# Antibody substitutions against a DUF6471 domain-containing protein

The target is a DUF6471 domain-containing protein from Pseudomonadota: MGTMDWNKLASGMLKAELKRRNISYEQLVTLLNTIDVHETHASILNKMSRGAFQFAFFLQCAAAIGMTNLRLDDLAPTTPDAKSR

The starting antibody Fv, with its heavy chain (HC) and light chain (LC) each numbered sequentially: VH: EVQLQESGPSLVKPSQTLSLTCSVTGDSVTSGIWSWIRKFPGNKLEYMGYIDKSGNTYYHPSLKSRISITRDTSKNQYYLQLNSVTTEDTATYYCASVKPYVWGAGTTVTVSS VL: DIVLTQSPATLSVTPGDSVSLSCRASQSVIVLFHWYQQKSHESPRLLIKYISTLASGIPSRFSGSGSGTDFTLSINSVETEDFGMYFCQQGNGFQITFGGGTKLEIK

The predicted pose of the binder on its target:
């Protein structure tokens, strides 16, 4: 079972960008509100835990935090015995 | 419909604390995102920070050690406190709502001995 | 840390002229890009939000365009009430920066 967990990858990418910028989930809620995206802290926690959010939500977060590029070449390769690092 | 008015001293001595008040009418200070912005001599604008509807704050990193933004919901006001000022803090200070951006008239504060 | 550079610093025109004001960003800006007007002794006023959306109550002679790093505010047929300072903004949160401004003045 070396299957990639795409949901964990999706949430992990957002979490990494937030951590790089030192943005808390509470601050993300506020920033999203400035672009008329009304999220709650609980909804953000759930989305980050499940990783099953729409790509539009990813783009809203990217705009709100000033993210201008995404490095897809950092995606983890799939292997039969891939392990978390 | 939303109106903002700054008030406070026009002169503050170096090393003292600058304290400004923003009085909000036409909306509740608990229902929006409320900011402080300043304009230096020479027209450079600097975003200082905000307080949101839950009372959470954001501060510009260059000010984080000396800035505080608070509110009083019973008076429908929010406040700027900037500690340990120098002549470089001389500016016109504006309160502003974040969305849509409605600005107060501004208050000029001079830091001089 | 995104620097906005406005040009020209001063633009002298006659009422009725059409003009364009430039704002260039040091990094790409996606959508959070706004224009303000500030007349003497007045508070700043939002003109254009999200690059090209006219703010409420702003005359249609104002328009905004651009993408990436290059943004333009256009005024079609300048009126006497349009003279004053214009500045751009990027961001709505912890990374908000402003341009240095363009003064629009009568020739």
């Amino acid at each position: 079972m070396g299957t990639m967990d795409w949901n964990k990858l999706a949430s992990g990418m957002l979490k990494a960008e937030l951590k790089r910028r030192n943005i808390s989930y509470e601050q993300l809620v506020t920033l999203l509100n400035t672009i008329d995206v009304h999220e709650t802290h609980a909804s953000i926690l759930n989305k980050m835990s499940r990783g099953a959010f729409q790509f539009a939500f990813f783009l809203q977060c990217a705009a709100a935090i000033g993210m201008t590029n995404l490095r897809l070449d950092d995606l983890a390769p799939t292997t039969p015995d891939a392990k978390s690092r | 419909e939303v109106q903002l008015q700054e008030s406070g001293p026009s002169l503050v001595k170096p090393s003292q604390t600058l304290s400004l008040t923003c009085s909000v009418t036409g909306d509740s200070v608990t229902s929006g995102i409320w900011s402080w912005i300043r304009k230096f001599p020479g027209n450079k604008l600097e975003y200082m920070g905000y307080i949101d509807k839950s009372g959470n704050t954001y501060y510009h990193p260059s000010l984080k050690s000396r800035i505080s933004i608070t509110r009083d919901t019973s008076k429908n006001q929010y406040y700027l406190q900037l500690n340990s000022v120098t002549t470089e803090d001389t500016a016109t200070y504006y309160c502003a709502s974040v969305k849509p951006y409605v600005w107060g008239a501004g208050t000029t504060v001079t830091v001089s001995s | 840390d995104i620097v906005l550079t406005q040009s020209p610093a001063t633009l002298s025109v006659t009422p009725g002229d059409s003009v364009s004001l430039s704002c260039r960003a040091s990094q790409s800006v996606i959508v959070l890009f706004h224009w303000y007007q500030q007349k003497s002794h007045e508070s700043p006023r939002l003109l254009i939000k999200y690059i090209s959306t006219l703010a409420s109550g702003i005359p249609s002679r104002f328009s905004g365009s651009g993408s990436g790093t290059d943004f333009t505010l256009s005024i079609n047929s300048v009126e006497t009430e349009d003279f004053g300072m214009y500045f751009c903004q990027q961001g709505n949160g912890f990374q908000i920066t402003f341009g240095g401004g363009t003064k629009l003045e009568i020739k």

All structures here are computed rather than measured, so every effect on binding is a prediction.

Mutant 1. With LC Gly91Gln, in CDR-L3, predicted affinity rises. Glycine makes no lasting contact, whereas glutamine reaches a target helix and hydrogen-bonds to Thr34. The pose also shifts: HC Ile33 settles against target Thr34, and LC Phe94 trades target Ile23 for Gln27. The gain may come from the new bond, the new seating or both. This mutant becomes the parent sequence.

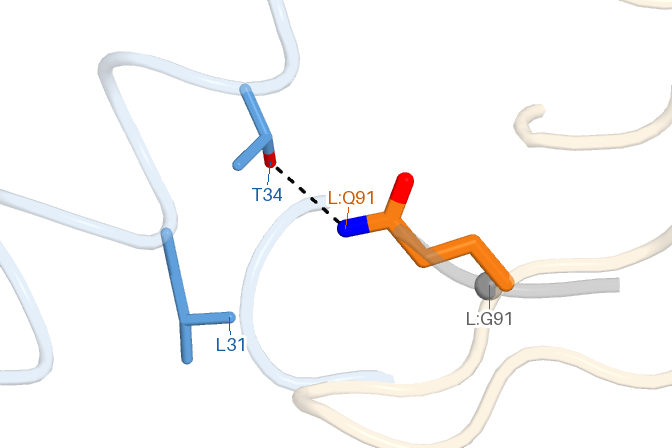
LC Gly91Gln beside target Leu31 and Thr34, with the old residue in gray, the new one in orange and the target residues in blue. These views use one predicted model apiece and draw its polar contacts as dashes; the discussion ignores those that don't recur across predictions.

Mutant 2. The combination of HC Asp52Asn, LC Ser28Pro and LC Tyr50Asp is predicted to bind worse. In CDR-H2, asparagine keeps the hydrogen bond to target Thr30 but loses the aspartate's packing and charge. LC Pro28 only grazes target Thr68, where serine sits snugly, and LC Asp50 gives up a faint contact with target Ile35. Several small losses may add up, and the parent sequence stays as it is.

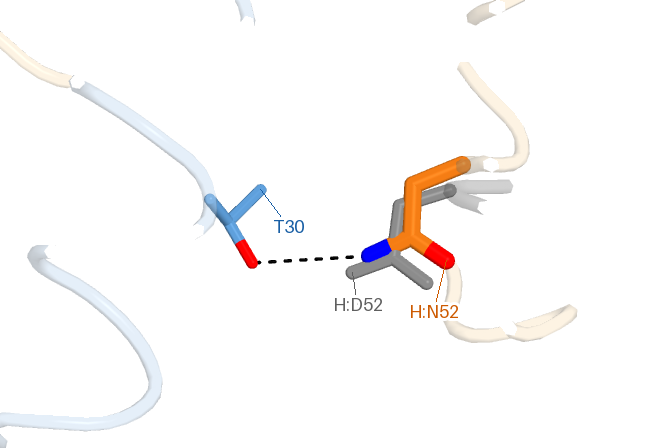
HC Asp52Asn beside target Thr30.

Mutant 3. HC Pro100His, HC Tyr101Arg and LC Leu32Ile together make the modelled interaction stronger. In CDR-H3, tyrosine only brushes target Thr34, but arginine hydrogen-bonds to that residue's backbone and forms a salt bridge with Asp36 in the adjoining target loop. LC Ile32 keeps leucine's contact with target Ile35 and adds Ala63, a plausible fit of a branched side chain to a nonpolar patch. LC Tyr50 now rests on target Ile35 and bonds to Asp36, from which HC Lys99 withdraws. HC position 100 has no stable contact before or after. The credit cannot be divided, and all three substitutions carry forward.

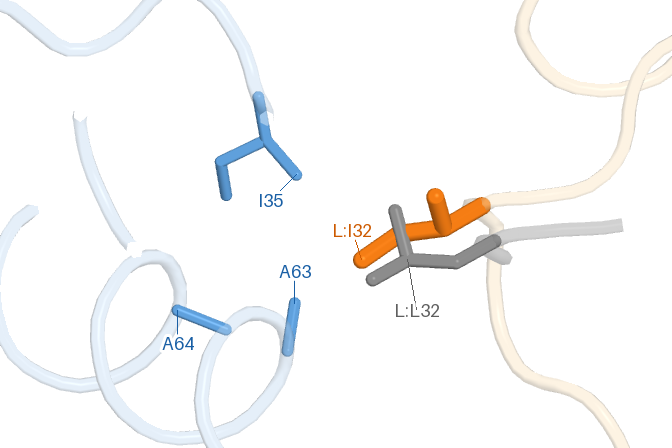
LC Leu32Ile with target Ile35, Ala63 and Ala64.

Mutant 4. With LC Asn92Tyr and LC Phe94Leu, predicted affinity falls sharply. Tyrosine makes more contact than asparagine, bonding to the backbone of target Gly66 and lying against Gly66 and Thr68, and HC Ile33 picks up target Thr30. Leucine, however, holds only target Leu31, where phenylalanine spans Gln27 and Leu31. Losing the broad ring may outweigh the gains, though the bulky tyrosine could carry its own cost. Neither substitution is kept.

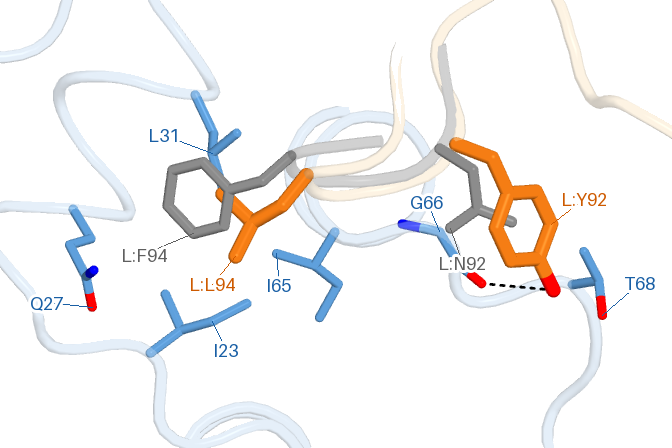
LC Asn92Tyr and LC Phe94Leu among target residues including Gln27, Leu31, Gly66 and Thr68.

Mutant 5. LC Thr53Gln leaves predicted affinity about the same. Neither side chain at this CDR-L2 position engages the target consistently, which probably explains why exchanging one polar residue for another matters little. The parent sequence keeps threonine.

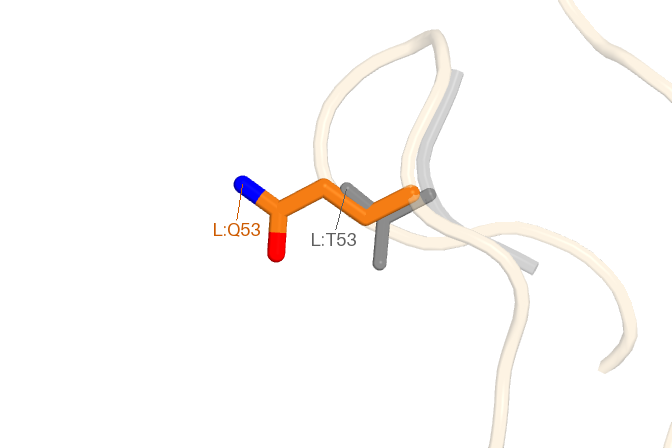
LC Thr53Gln, with no target residue near enough to draw.

Mutant 6. LC Gln91Arg, LC Gly93Pro and LC Phe94Asp are expected to reduce affinity greatly. The mutant has no reliable modelled pose, so only the old contacts can guide an explanation. It replaces the glutamine bonded to target Thr34, stiffens the loop where glycine lies near target Ala64, and swaps the ring against target Leu31 for a charge. Any of these could unseat CDR-L3, and all are discarded.

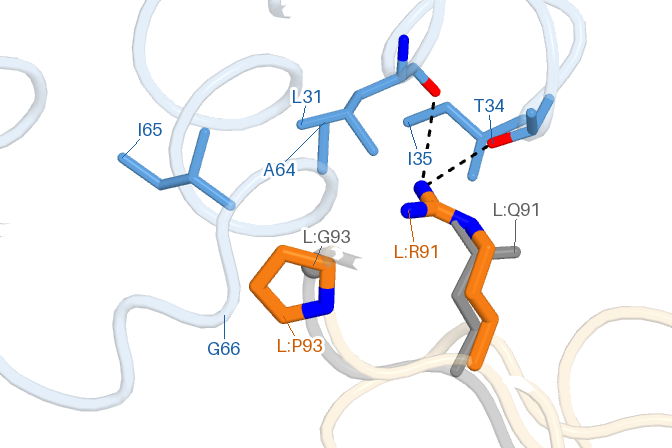
LC Gln91Arg and LC Gly93Pro with target residues including Leu31, Thr34 and Ala64.

Mutant 7. LC Gln91Met ranks lower than the parent sequence. Methionine is similar in length to glutamine and still lies against target Thr34, but the hydrogen bond is gone. Because this substitution stands alone, it suggests that the threonine favors a polar partner over one that merely fills the space. Glutamine stays.

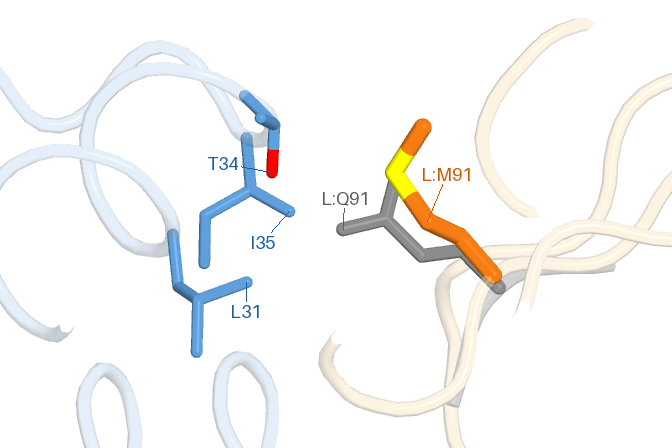
LC Gln91Met with target Leu31, Thr34 and Ile35.

Mutant 8. With HC Asn56Ile, HC Val98Glu and LC Phe94Gly, the modelled interaction gets much weaker. Isoleucine touches target Glu26 but cannot supply asparagine's hydrogen bond. Glutamate loses valine's packing against target Thr34 and adds negative charge to a loop that faces target Asp36. Glycine has no side chain to cover target Gln27 and Leu31, leaving only faint contact with Leu31 and Ala64. Each change removes an interaction, so the blame may be shared, and none is retained.

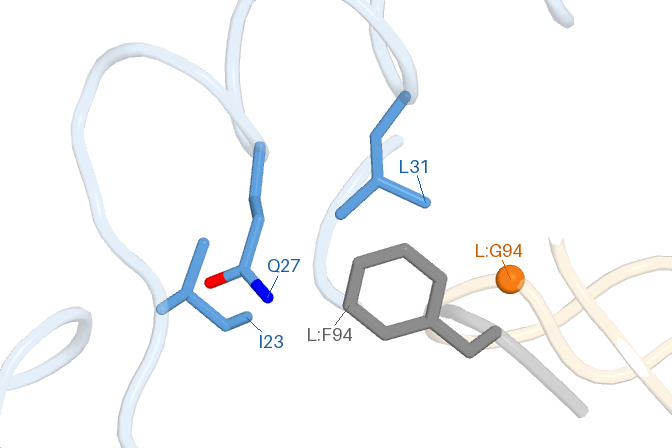
LC Phe94Gly with target Ile23, Gln27 and Leu31.

Mutant 9. HC Ile33Val, HC Asn56His and LC Ile32Pro give a design predicted to bind worse. The shorter valine keeps target Thr34 but no longer reaches Asn33, and histidine meets target Glu26 without the hydrogen bond. Proline preserves the contacts with target Ile35 and Ala63, so the visible losses lie in the HC, although strain in CDR-L1 remains possible. The parent sequence is unchanged.

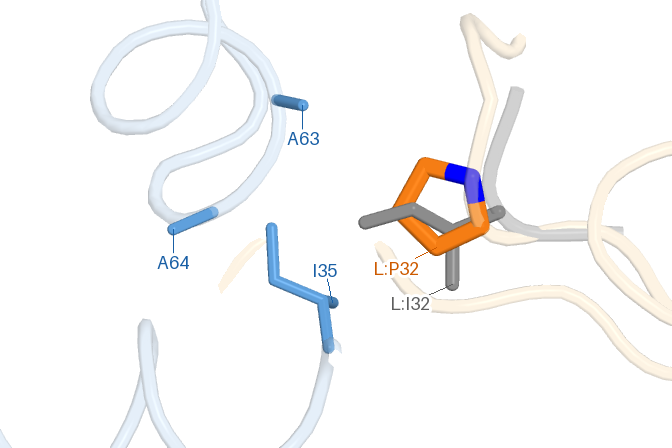
LC Ile32Pro with target Ile35, Ala63 and Ala64.

Mutant 10. LC Asn92Ile is expected to reduce affinity. Asparagine lightly touches target Ile65 and Gly66, and isoleucine only Gly66, while LC Ile30 gains packing against target Gly66 and Met67. These contacts do not readily explain the drop. A branched nonpolar side chain may simply suit this spot beside the target backbone poorly. The substitution is dropped.

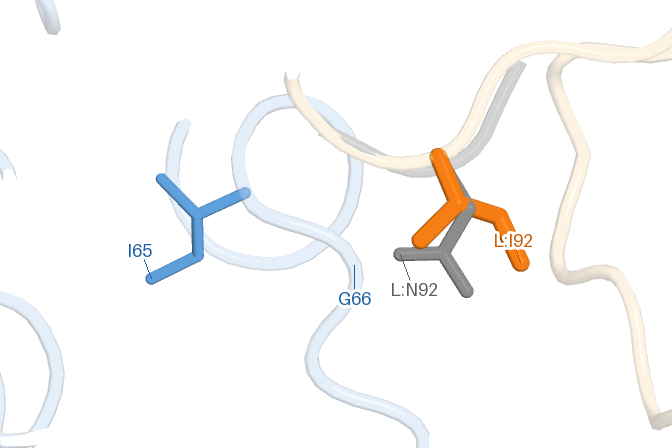
LC Asn92Ile beside target Ile65 and Gly66.

Mutant 11. With HC Lys99Met, LC Ile30Thr and LC Val31Tyr, the design ranks about level with the parent sequence. Methionine exchanges lysine's marginal contact with target Asp36 for packing against Asn33, while HC Ile33 loses target Thr34. Threonine gives up isoleucine's hold on target Thr68 and only skims Ala63, Met67 and Thr68. Tyrosine loses valine's slight contact with target Ala63. Gains and losses may cancel, and nothing carries forward.

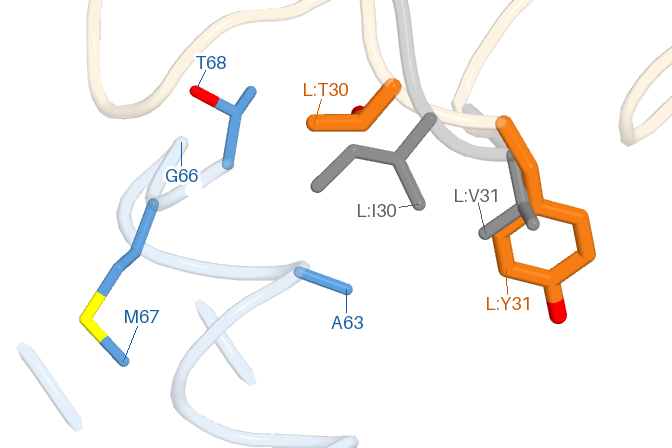
LC Ile30Thr and LC Val31Tyr with target Ala63, Gly66, Met67 and Thr68.

Mutant 12. HC Arg101Lys has little effect on predicted affinity. Lysine loses both the bond to the target Thr34 backbone and the salt bridge with Asp36. LC Ile32 also leaves target Ala63, and LC Tyr50 no longer bonds to target Asp36. The contacts would suggest a penalty, so they do not account for the result. Perhaps a positive charge in the vicinity is enough, or this position contributes less than it appears to. The parent sequence retains arginine.

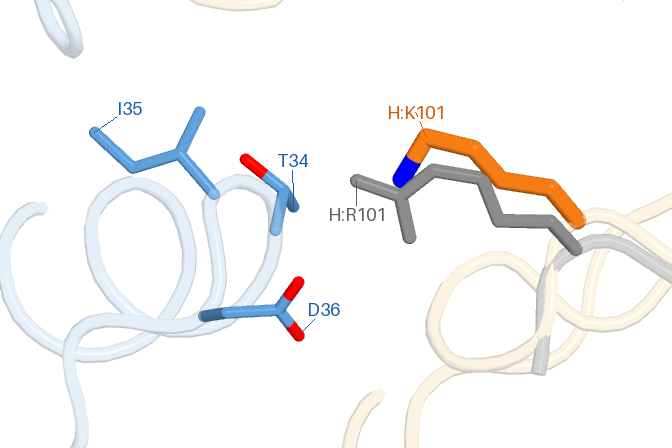
HC Arg101Lys with target Thr34, Ile35 and Asp36.

Mutant 13. Pairing LC Ile30Thr with LC Asn92Ser is expected to enhance affinity. Where isoleucine leans on target Thr68, threonine hydrogen-bonds to the backbone of Ala63 and fits against Ala63 and Gly66. Backbone carbonyls near the end of a helix are often free to accept such a bond. Serine keeps asparagine's light contact with target Ile65 and Gly66, LC Ser28 gains packing against target Thr68, and LC Tyr50 loses its bond to target Asp36. The same threonine makes no such bond in mutant 11, so its effect seems to depend on its neighbors, perhaps on room left by the smaller serine. Both substitutions enter the parent sequence.

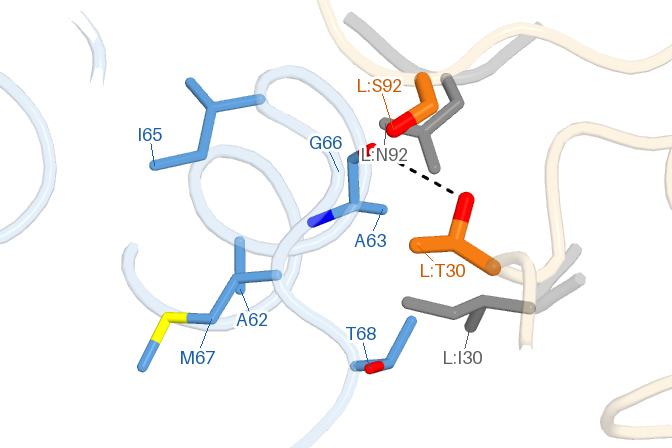
LC Ile30Thr and LC Asn92Ser with target residues including Ala63, Ile65, Gly66 and Thr68.

Mutant 14. Predicted affinity responds to HC Val98Thr, LC Val31Tyr and LC Ile96Val by falling. Threonine sits against target Thr34 as valine does, tyrosine makes fuller contact with target Ala63, and LC position 96 has no stable contact either way. No lost contact explains the result. One possibility is that a hydroxyl at HC position 98 is costly to bury where a methyl group had been. None of the three is adopted.

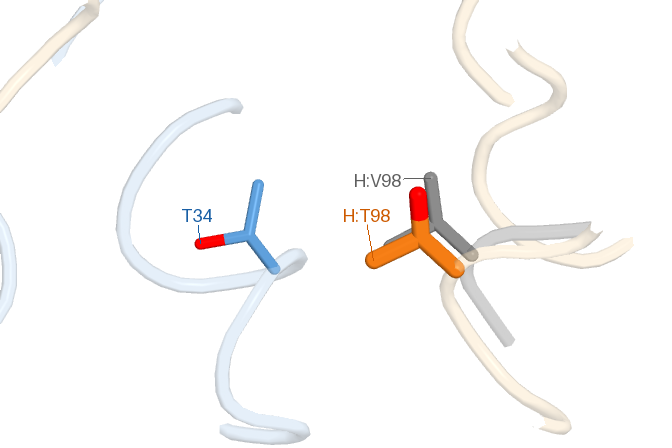
HC Val98Thr beside target Thr34.

Mutant 15. A design with HC Tyr50Asn, LC Ser28Phe and LC Gly93Arg is predicted to bind far worse. Asparagine loses the ring's contact with target Thr30, while phenylalanine, like serine, meets target Thr68. Arginine bonds to the backbone of target Arg21 and lies along Arg21, Ile23 and Ile65, but glycine's backbone-to-backbone hydrogen bond with target Ala64 disappears. LC Thr30 also loses its bond to target Ala63, and HC Asp52 its packing against target Thr30. The arginine may block a close approach, compounding the loss of the tyrosine. The parent sequence stands.

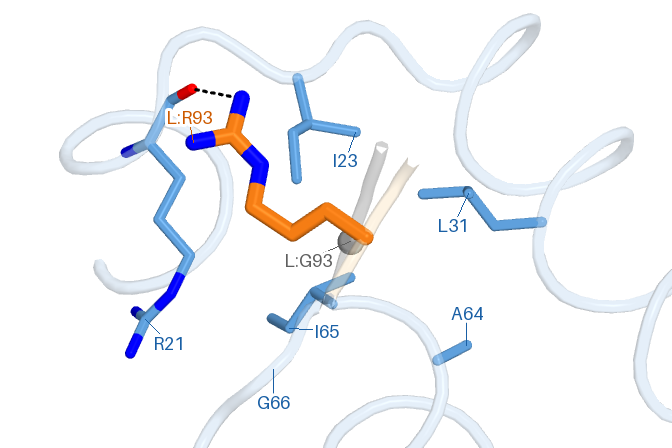
LC Gly93Arg with target residues including Arg21, Ile23, Ala64 and Ile65.

The best design overall is mutant 13: VH: EVQLQESGPSLVKPSQTLSLTCSVTGDSVTSGIWSWIRKFPGNKLEYMGYIDKSGNTYYHPSLKSRISITRDTSKNQYYLQLNSVTTEDTATYYCASVKHRVWGAGTTVTVSS VL: DIVLTQSPATLSVTPGDSVSLSCRASQSVTVIFHWYQQKSHESPRLLIKYISTLASGIPSRFSGSGSGTDFTLSINSVETEDFGMYFCQQQSGFQITFGGGTKLEIK

It carries HC Pro100His and Tyr101Arg with LC Ile30Thr, Leu32Ile, Gly91Gln and Asn92Ser. It is predicted to bind far better than the starting Fv, and its interface is modelled with confidence.

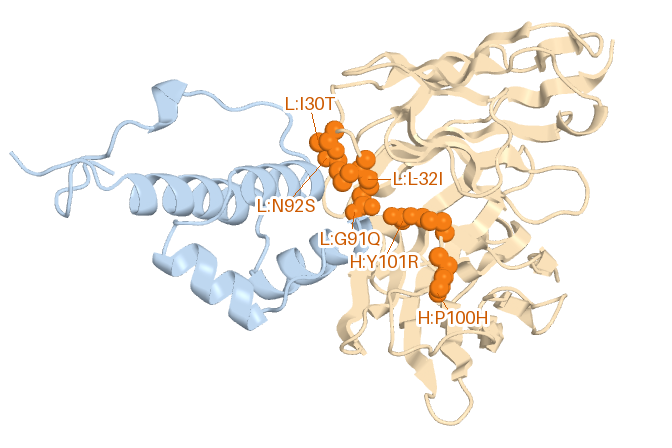
The whole final complex, with the target in pale blue, the binder in pale orange and the side chains that differ from the start as orange spheres.

Along the target helix from Glu26 to Ile35, the predictions favor a mix of hydrogen bonds and nonpolar packing. The clearest preference is for glutamine at LC position 91, bonded to target Thr34. LC Phe94 covers target Gln27 and Leu31, and every mutant that replaces it ranks far lower, though always alongside other substitutions. HC Tyr50 and Asp52 hold target Thr30, HC Asn56 bonds to target Glu26, and the aliphatic HC Ile33 and Val98 meet target Thr34. In the loop beyond, HC Lys53 bonds to target His38, while arginine and lysine serve about equally at HC position 101, near target Asp36.

Around target Ala63 to Gly66, the predictions favor compact residues that can approach the backbone: threonine at LC position 30, a small polar residue at LC position 92 and glycine at LC position 93, with the nonpolar LC Ile32 bridging target Ile35 and Ala63. They argue against bulky side chains at LC positions 92 and 93, against removing the interface's aromatic rings at HC position 50 and LC position 94, and against trading the side-chain hydrogen bonds of LC Gln91 or HC Asn56 for packing alone.